Mutating a nanobody against a phage valyl-tRNA synthetase modifier

The starting design is a 123-residue nanobody (VHH) set against a largely helical surface of the valyl-tRNA synthetase modifier from Straboviridae. All structures and binding outcomes here are computed predictions, and none comes from an assay.

Target sequence: MKYLIALLFVPMISIGTPMEDAINAAKYFCKEDKECIDILAIELDSSYYEGTKDSKNKNKYAALKKKETSLEDLCEKAPDSGICETYKLALMERYIAGITR

Starting nanobody: QVQLVESGGGLVQAGGSLRLSCAASGRTSSINAMAWFRQAPGKEREFVAAVSEGGDARYADSVKGRFTISRDNAKNTVFLQMNSLKPEDTAVYYCAASDYSKSGSITDLFLYWGQGTQVTVSS

Folding the sequences together gives this model.
């Protein structure tokens, strides 16, 4: 009986779902704008999903480099390059979370 | 370049159901999110639902519990199952898609739009 209590606390405390993580990241950019949050969370979650598809690759470094290159021009025409570069990092972080799962 | 074509709109009585489809063609390998928007006469276009490449979905509060978005990545098609329809759901429904390699603005993520399909819910 004592082991069951310890097991219940460990896994539930430390892990959010991929969609919960995407929503939390979207809130940084969207603040309280629910439509913005919903749309950005879907974009960020898609980056996570791409990472999970690539998690079977033997050369994860090459996959990471390919993803980074695919985003290279993302911020070229952005009206605020600082915010856009931060969003690009969020996309990369979600991809890394997926590929390392 | 991606082209989106909606189908499945029409006239339905309140309480009824309708299923919209949107097929993507062209350079579909870079499509990221897919979504439905709607615009009623005299109103701004509003978000309805979006689905990630992995199949996870988000919904506007006004449709949550009644509408279900899904996608078939093999066919590059997104669906909107609309149940318990209300007269206030009457609108032109637009399919939209984002491109993960071409999005340059947080405020303008959807690059590709369909022509829209009319949904009319009679009371």
């Amino acid at each position: 009986m004592k082991y069951l209590i310890a097991l219940l606390f460990v896994p539930m405390i430390s892990i959010g779902t991929p969609m919960e993580d995407a929503i939390n990241a979207a809130k940084y950019f969207c603040k309280e704008d629910k439509e913005c949050i919903d749309i950005l969370a879907i974009e960020l979650d898609s980056s996570y999903y791409e990472g999970t598809k690539d998690s079977k690759n033997k050369n994860k470094y090459a996959a990471l480099k390919k993803k980074e290159t695919s985003l290279e021009d993302l911020c070229e025409k952005a009206p605020d390059s600082g915010i856009c570069e931060t969003y690009k990092l969020a996309l990369m972080e979600r991809y890394i979370a997926g590929i390392t799962r | 370049q991606v082209q989106l074509v909606e189908s499945g709109g029409g006239l339905v009585q309140a309480g009824g159901s309708l299923r919209l489809s949107c097929a993507a063609s062209g350079r579909t390998s870079s499509i990221n999110a897919m979504a439905w928007f709607r615009q009623a006469p005299g109103k701004e276009r509003e978000f309805v639902a979006a689905v990630s490449e992995g199949g996870d979905a988000r919904y506007a509060d006004s449709v949550k519990g009644r509408f279900t978005i899904s996608r078939d990545n093999a066919k590059n098609t997104v669906f909107l199952q609309m149940n318990s329809l209300k007269p206030e759901d009457t609108a032109v429904y637009y399919c939209a898609a984002s491109d993960y390699s071409k999005s340059g603005s947080i405020t303008d993520l959807f690059l590709y739009w369909g022509q829209g399909t009319q949904v009319t819910v009679s009371s």

Residues are numbered sequentially along each chain, with no antibody numbering scheme. The nanobody lies across the target helix bearing I39, I42 and E43. Binder F37, F47 and F110 cover target I39, while binder A33, A50 and S52 meet target I42. Binder N32 and S98 hydrogen-bond to target E43. CDR2 runs along target D38, D45 and S46, and CDR3 reaches a hydrophobic patch around target F29, L40 and Y87. Mutations are always in the binder, and each trial is compared with the reference, the best design so far.

Trial 1 is Y100->K in CDR3, where the tyrosine only grazes target E50, K67, S70, L71 and L74. The mutation is expected to enhance affinity and enters the reference. The lysine packs against target E50, though it also comes near the like-charged target K53, and binder A33 loses contact with target I42. A positive charge beside the glutamate probably offers more than a ring that is loosely seated in this design.

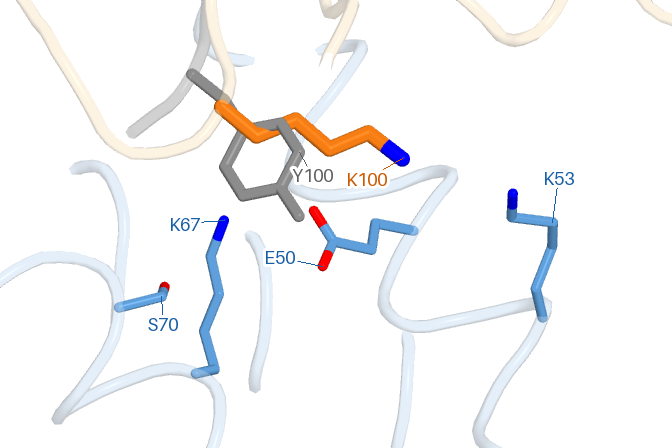
Y100->K with target E50, K53, K67 and S70, showing the old side chain in gray, the new one in orange and target residues in blue. In every panel, a dashed line is a polar contact in that particular model; the text goes by what most predictions agree on, which may be fewer bonds.

Trial 2 combines E53->F/S98->L. In CDR2, E53 forms a salt bridge with target K53, rests on target Y49 and hydrogen-bonds through its backbone to target S46. In CDR3, S98 hydrogen-bonds to target E43. The pair is expected to reduce affinity sharply and is discarded. F53 keeps only the Y49 contact, L98 lies against E43 without bonding to it, and binder Y59 loses its backbone hydrogen bond to target K34. Placing nonpolar groups beside charged partners is a plausible cause, but the cost cannot be divided between the mutations.

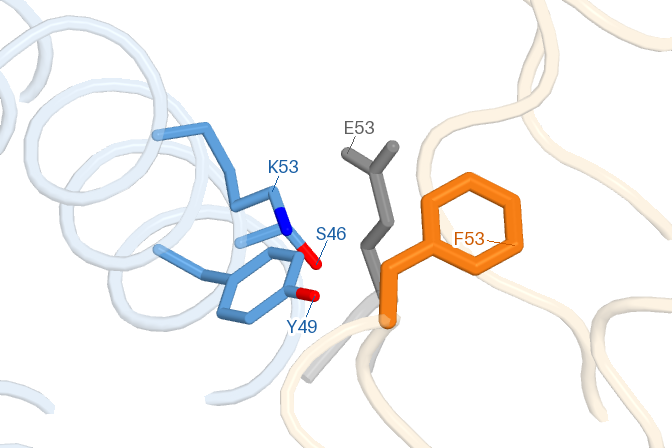
E53->F with target S46, Y49 and K53.

Trial 3 makes D56->N in CDR2. The aspartate touches target M19 and sits close to another negative charge, target D45. This change is expected to enhance affinity, and N56 is carried forward. The asparagine keeps the M19 contact and now packs on D45 and hydrogen-bonds to it. An amide of nearly the same shape appears to turn repulsion into attraction. The gain comes even though binder E53 loses its salt bridge to target K53.

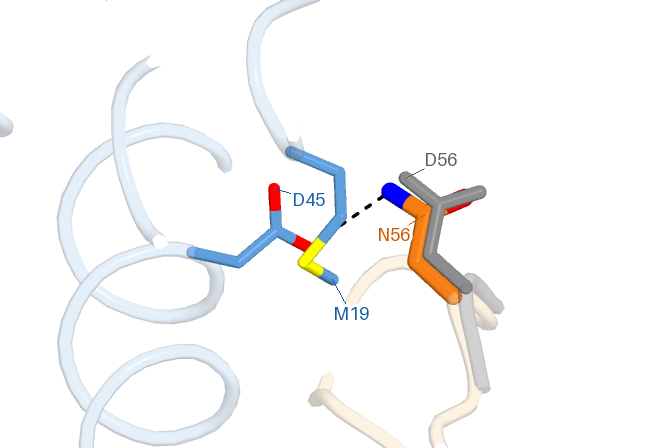
D56->N with target M19 and D45.

In trial 4, S98->A removes the hydroxyl that hydrogen-bonds to target E43. The alanine is expected to reduce affinity, so the reference keeps serine. A98 hardly reaches E43, and the carboxylate is probably left short of a polar partner. This suggests that losing the same bond contributed to the result of trial 2.

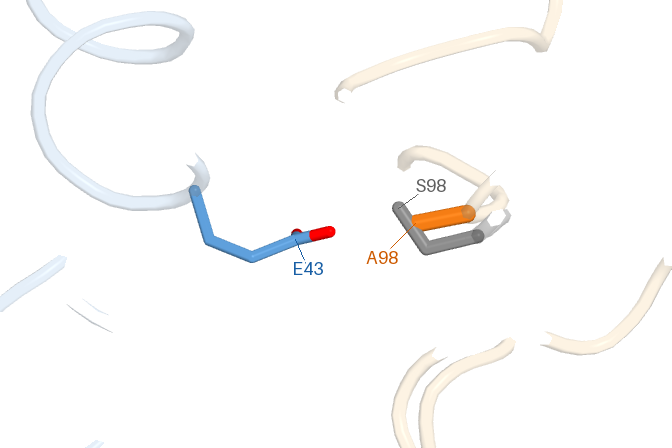
S98->A with target E43.

Trial 5, K102->Q, replaces a CDR3 lysine that only brushes target L74. Predicted affinity is about the same, and the reference stands. Glutamine brushes L74 just as lightly. Neither side chain engages the target firmly, which may be why the lost charge goes unnoticed.

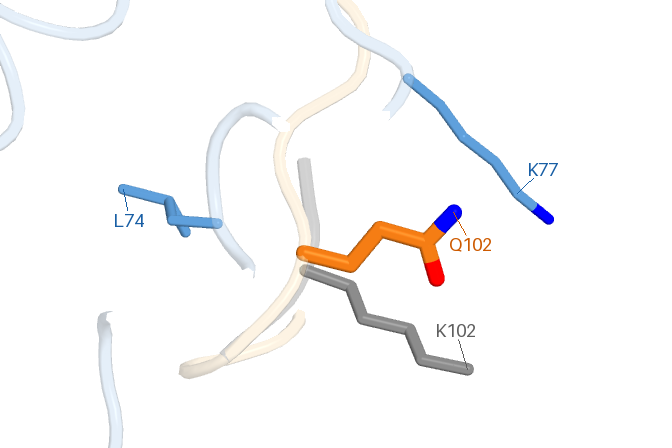
K102->Q with target L74 and K77.

Trial 6 is R58->G in CDR2. The arginine lies across target I23, D38 and I42 and forms a salt bridge with D38, although the positive target K34 is nearby. A large reduction in affinity is expected, and R58 stays. Glycine retains only a faint contact with I42. Arginine seems to do two jobs here, covering hydrophobic surface with its long stem and pairing with the aspartate at its tip. Glycine does neither and may also loosen the backbone.

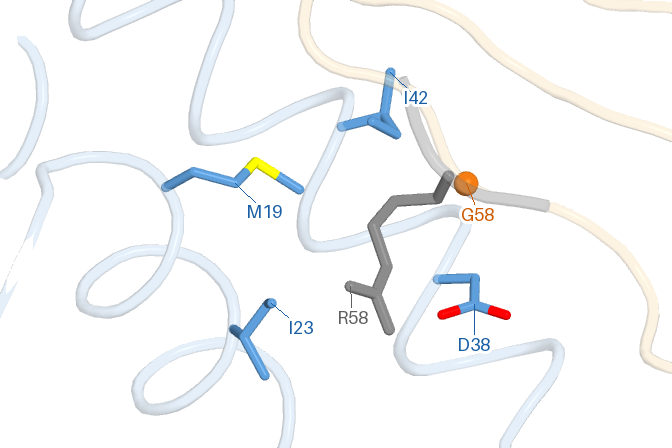
R58->G with target M19, I23, D38 and I42.

Trial 7 tests S103->Q at a CDR3 serine that rests on target L74. Affinity is expected to stay about level, and the mutation is not kept. The longer glutamine makes less contact with L74. Elsewhere, binder E53 regains its salt bridge to target K53 and binder L109 slips off target E43, with no evident net effect.

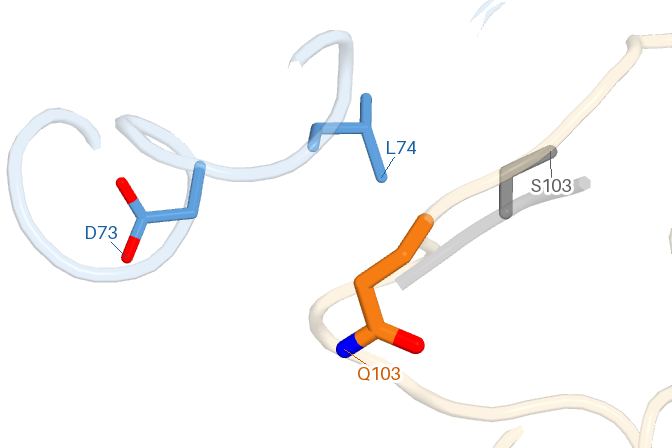
S103->Q with target D73 and L74.

Trial 8 pairs N56->Y/I106->L. N56 touches target M19 and hydrogen-bonds to target D45, while I106 in CDR3 sits among target F29, L40 and Y87. Together the mutations are expected to reduce affinity greatly, and both are dropped. The tyrosine touches M19 and D45 but makes no hydrogen bond. The leucine keeps F29 and Y87 but misses L40, and binder R58 comes away from target I23. The lost bond, the altered branching at 106, or both could be responsible.

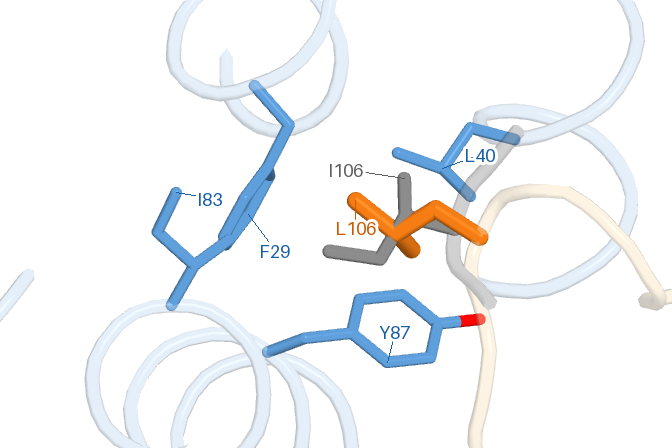
I106->L with target F29, L40, I83 and Y87.

Trial 9, S103->G, strips away the side chain that leans on target L74. No real change in affinity is expected, so the reference is unchanged. Glycine scarcely meets L74, while binder S101 settles against target S70 and the salt bridge from binder E53 to target K53 reappears. The serine's contact with L74 looks dispensable.

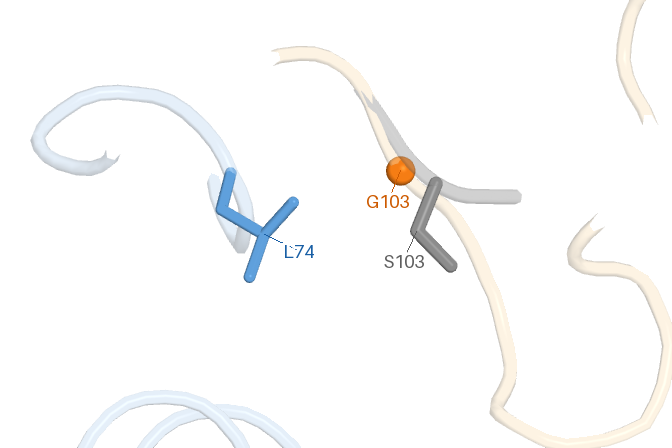
S103->G with target L74.

Trial 10 introduces S101->R in CDR3, where the serine skims target S70, D73 and L74. The prediction is for roughly equal affinity, and serine is retained. Arginine packs on S70 but forms no salt bridge with D73, and binder L109 loses contact with target L40. A nearby opposite charge evidently does not guarantee an ion pair.

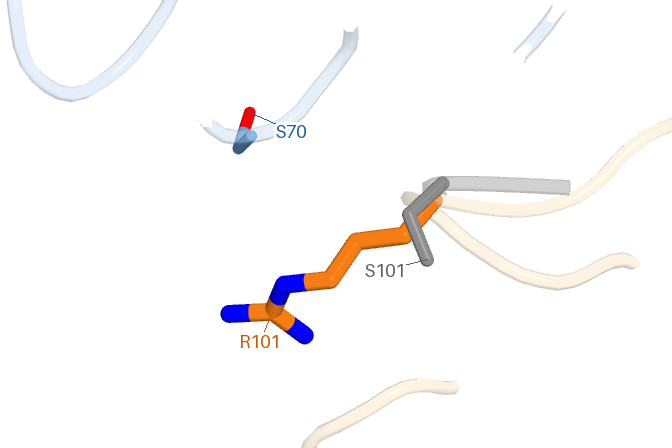
S101->R with target S70.

In trial 11, S103->T adds a methyl group to the serine beside target L74. Affinity is expected to be essentially unchanged, and the reference carries on. Threonine packs on L74 as serine does, and binder E53 again pairs with target K53. With glutamine, glycine and threonine all tolerated, position 103 appears to place little demand on its side chain.

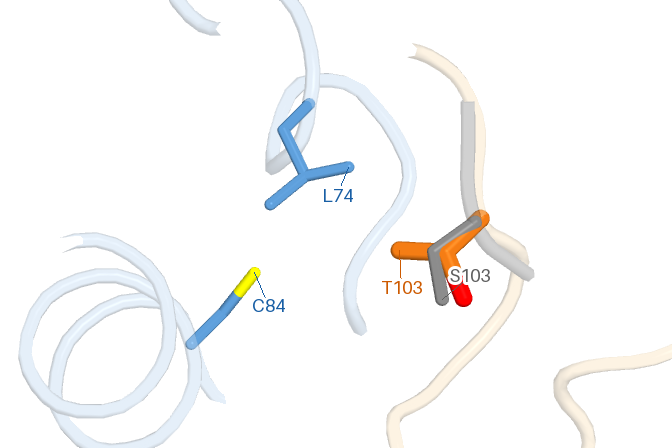
S103->T with target L74 and C84.

Trial 12 is S98->R, at the serine that hydrogen-bonds to target E43. This is expected to leave affinity about where it is, and it is not adopted. Arginine packs against E43 and forms a salt bridge with it. Binder L109 shifts from target E43 to I39, and backbone hydrogen bonds appear from binder N32 to target S46 and from binder G104 to target L74. The added contacts bring no clear gain. Set beside alanine and leucine, the result suggests that position 98 benefits from a donor for E43, whether neutral or charged.

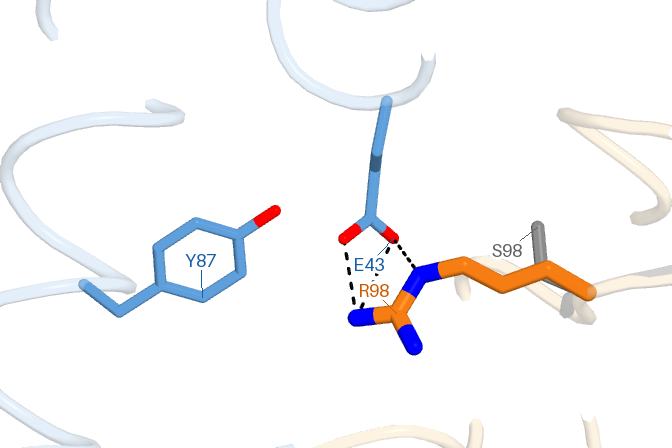
S98->R with target E43 and Y87.

Trial 13, S101->T, alters the serine lying loosely near target S70, D73 and L74. Expected affinity holds steady, as does the reference. Threonine packs on S70, and the backbones of binder S103 and target L74 form a hydrogen bond. As with arginine, closer contact with S70 seems to be worth little.

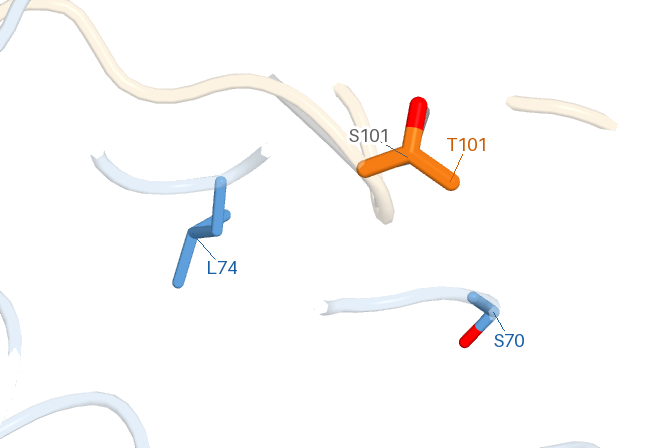
S101->T with target S70 and L74.

Trial 14 makes K102->R/L111->N, both in CDR3. K102 is in glancing contact with target L74, and L111 has no steady contact with the target. The combination is expected to enhance affinity and becomes the reference. R102 forms a salt bridge with target E43 and packs on L74, while N111 stays clear of the target. Binder I106 adds contact with target C84, binder L109 adds target I39, and the backbones of binder G104 and target L74 hydrogen-bond. In exchange, binder N32 and S98 lose their hydrogen bonds to E43, and binder K100 loses a salt bridge to target E50. The arginine's reach offers the most direct explanation, but neither mutation is tested alone, and N111 could act through the shape of the loop.

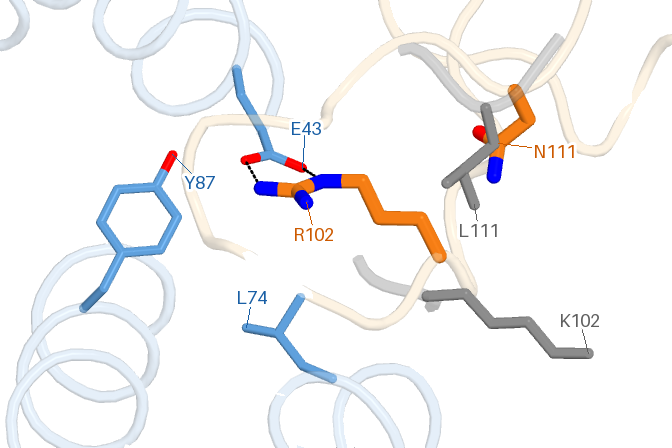
K102->R/L111->N with target E43, L74 and Y87.

Trial 15 is K100->Y, which restores the starting residue. In the current reference, the lysine only skirts target E50, S70 and L71. The reversal is expected to enhance affinity and is kept. This time the tyrosine packs on target E43, L71 and L91 and hydrogen-bonds to target K67. Binder N32 regains its hydrogen bond to E43, while binder S103 and G104 give up their contacts with target L74. The intervening mutations, most plausibly those in CDR3, seem to let the ring settle into a site it only grazed before. Which residue suits position 100 therefore appears to depend on its neighbors.

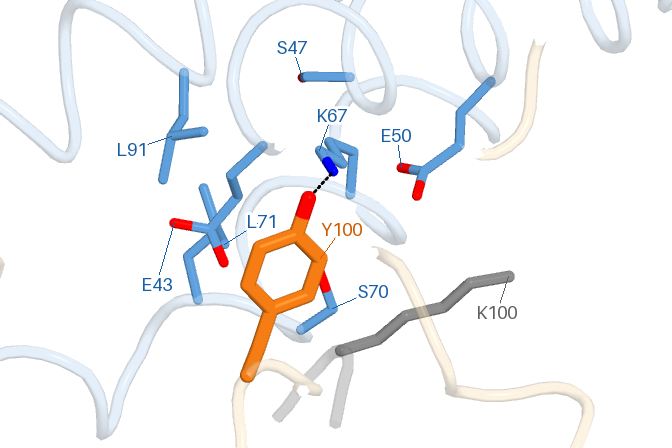
K100->Y with target E43, S47, E50, K67, S70, L71 and L91.

Trial 16 is G104->A, at a CDR3 glycine that lightly touches the target loop of K77, A78 and P79. Affinity is expected to change little, and glycine remains. Alanine is still only in slight contact with A78 and P79, and binder Y100 gains a hydrogen bond to target E50. The extra methyl apparently finds nothing to fill.

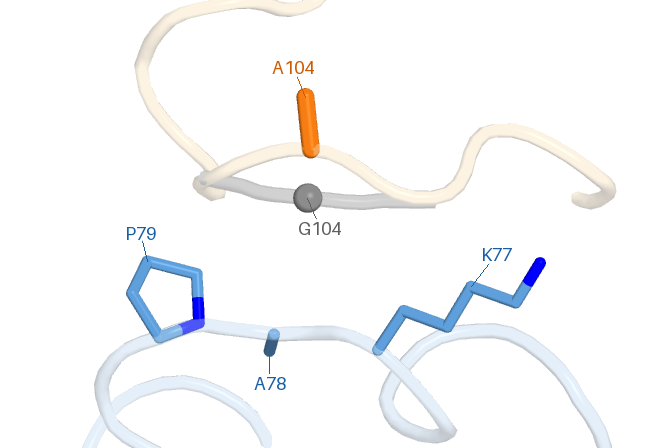
G104->A with target K77, A78 and P79.

The best design overall is the reference from trial 15, which differs from the start by D56->N/K102->R/L111->N. It is expected to have much higher affinity than the starting nanobody, and its interface is predicted with confidence.

Final nanobody: QVQLVESGGGLVQAGGSLRLSCAASGRTSSINAMAWFRQAPGKEREFVAAVSEGGNARYADSVKGRFTISRDNAKNTVFLQMNSLKPEDTAVYYCAASDYSRSGSITDLFNYWGQGTQVTVSS

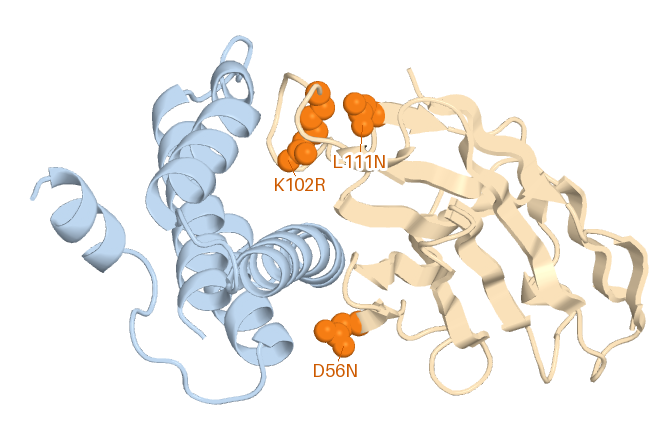
The whole final complex, with the target in pale blue, the binder in pale orange and side chains that differ from the start as orange spheres.

Against this target, the predictions favor hydrophobic cover bordered by donors for its acidic residues. Binder F47, A50, L109 and F110 cover target I39, L40 and I42, and binder I106 fills the patch of target F29, L40, C84 and Y87. On the acidic side, binder R58 pairs with target D38 while shielding nonpolar surface, and binder N56 and S52 hydrogen-bond to target D45. Binder N32 and R102 serve target E43, and binder D61 pairs with the positive target K34. With R102 and N111 present, tyrosine is favored over lysine at 100, where it reaches target L71, L91 and K67. Binder positions 101, 103 and 104 tolerate the substitutions tried but offer no predicted gain.

The predictions argue against a negative charge at binder position 56, against removing the arginine at 58, and against leaving target E43 short of polar partners. E53->F/S98->L and N56->Y/I106->L are also disfavored as pairs, and each trades polar bonds for nonpolar bulk on a surface lined with charges.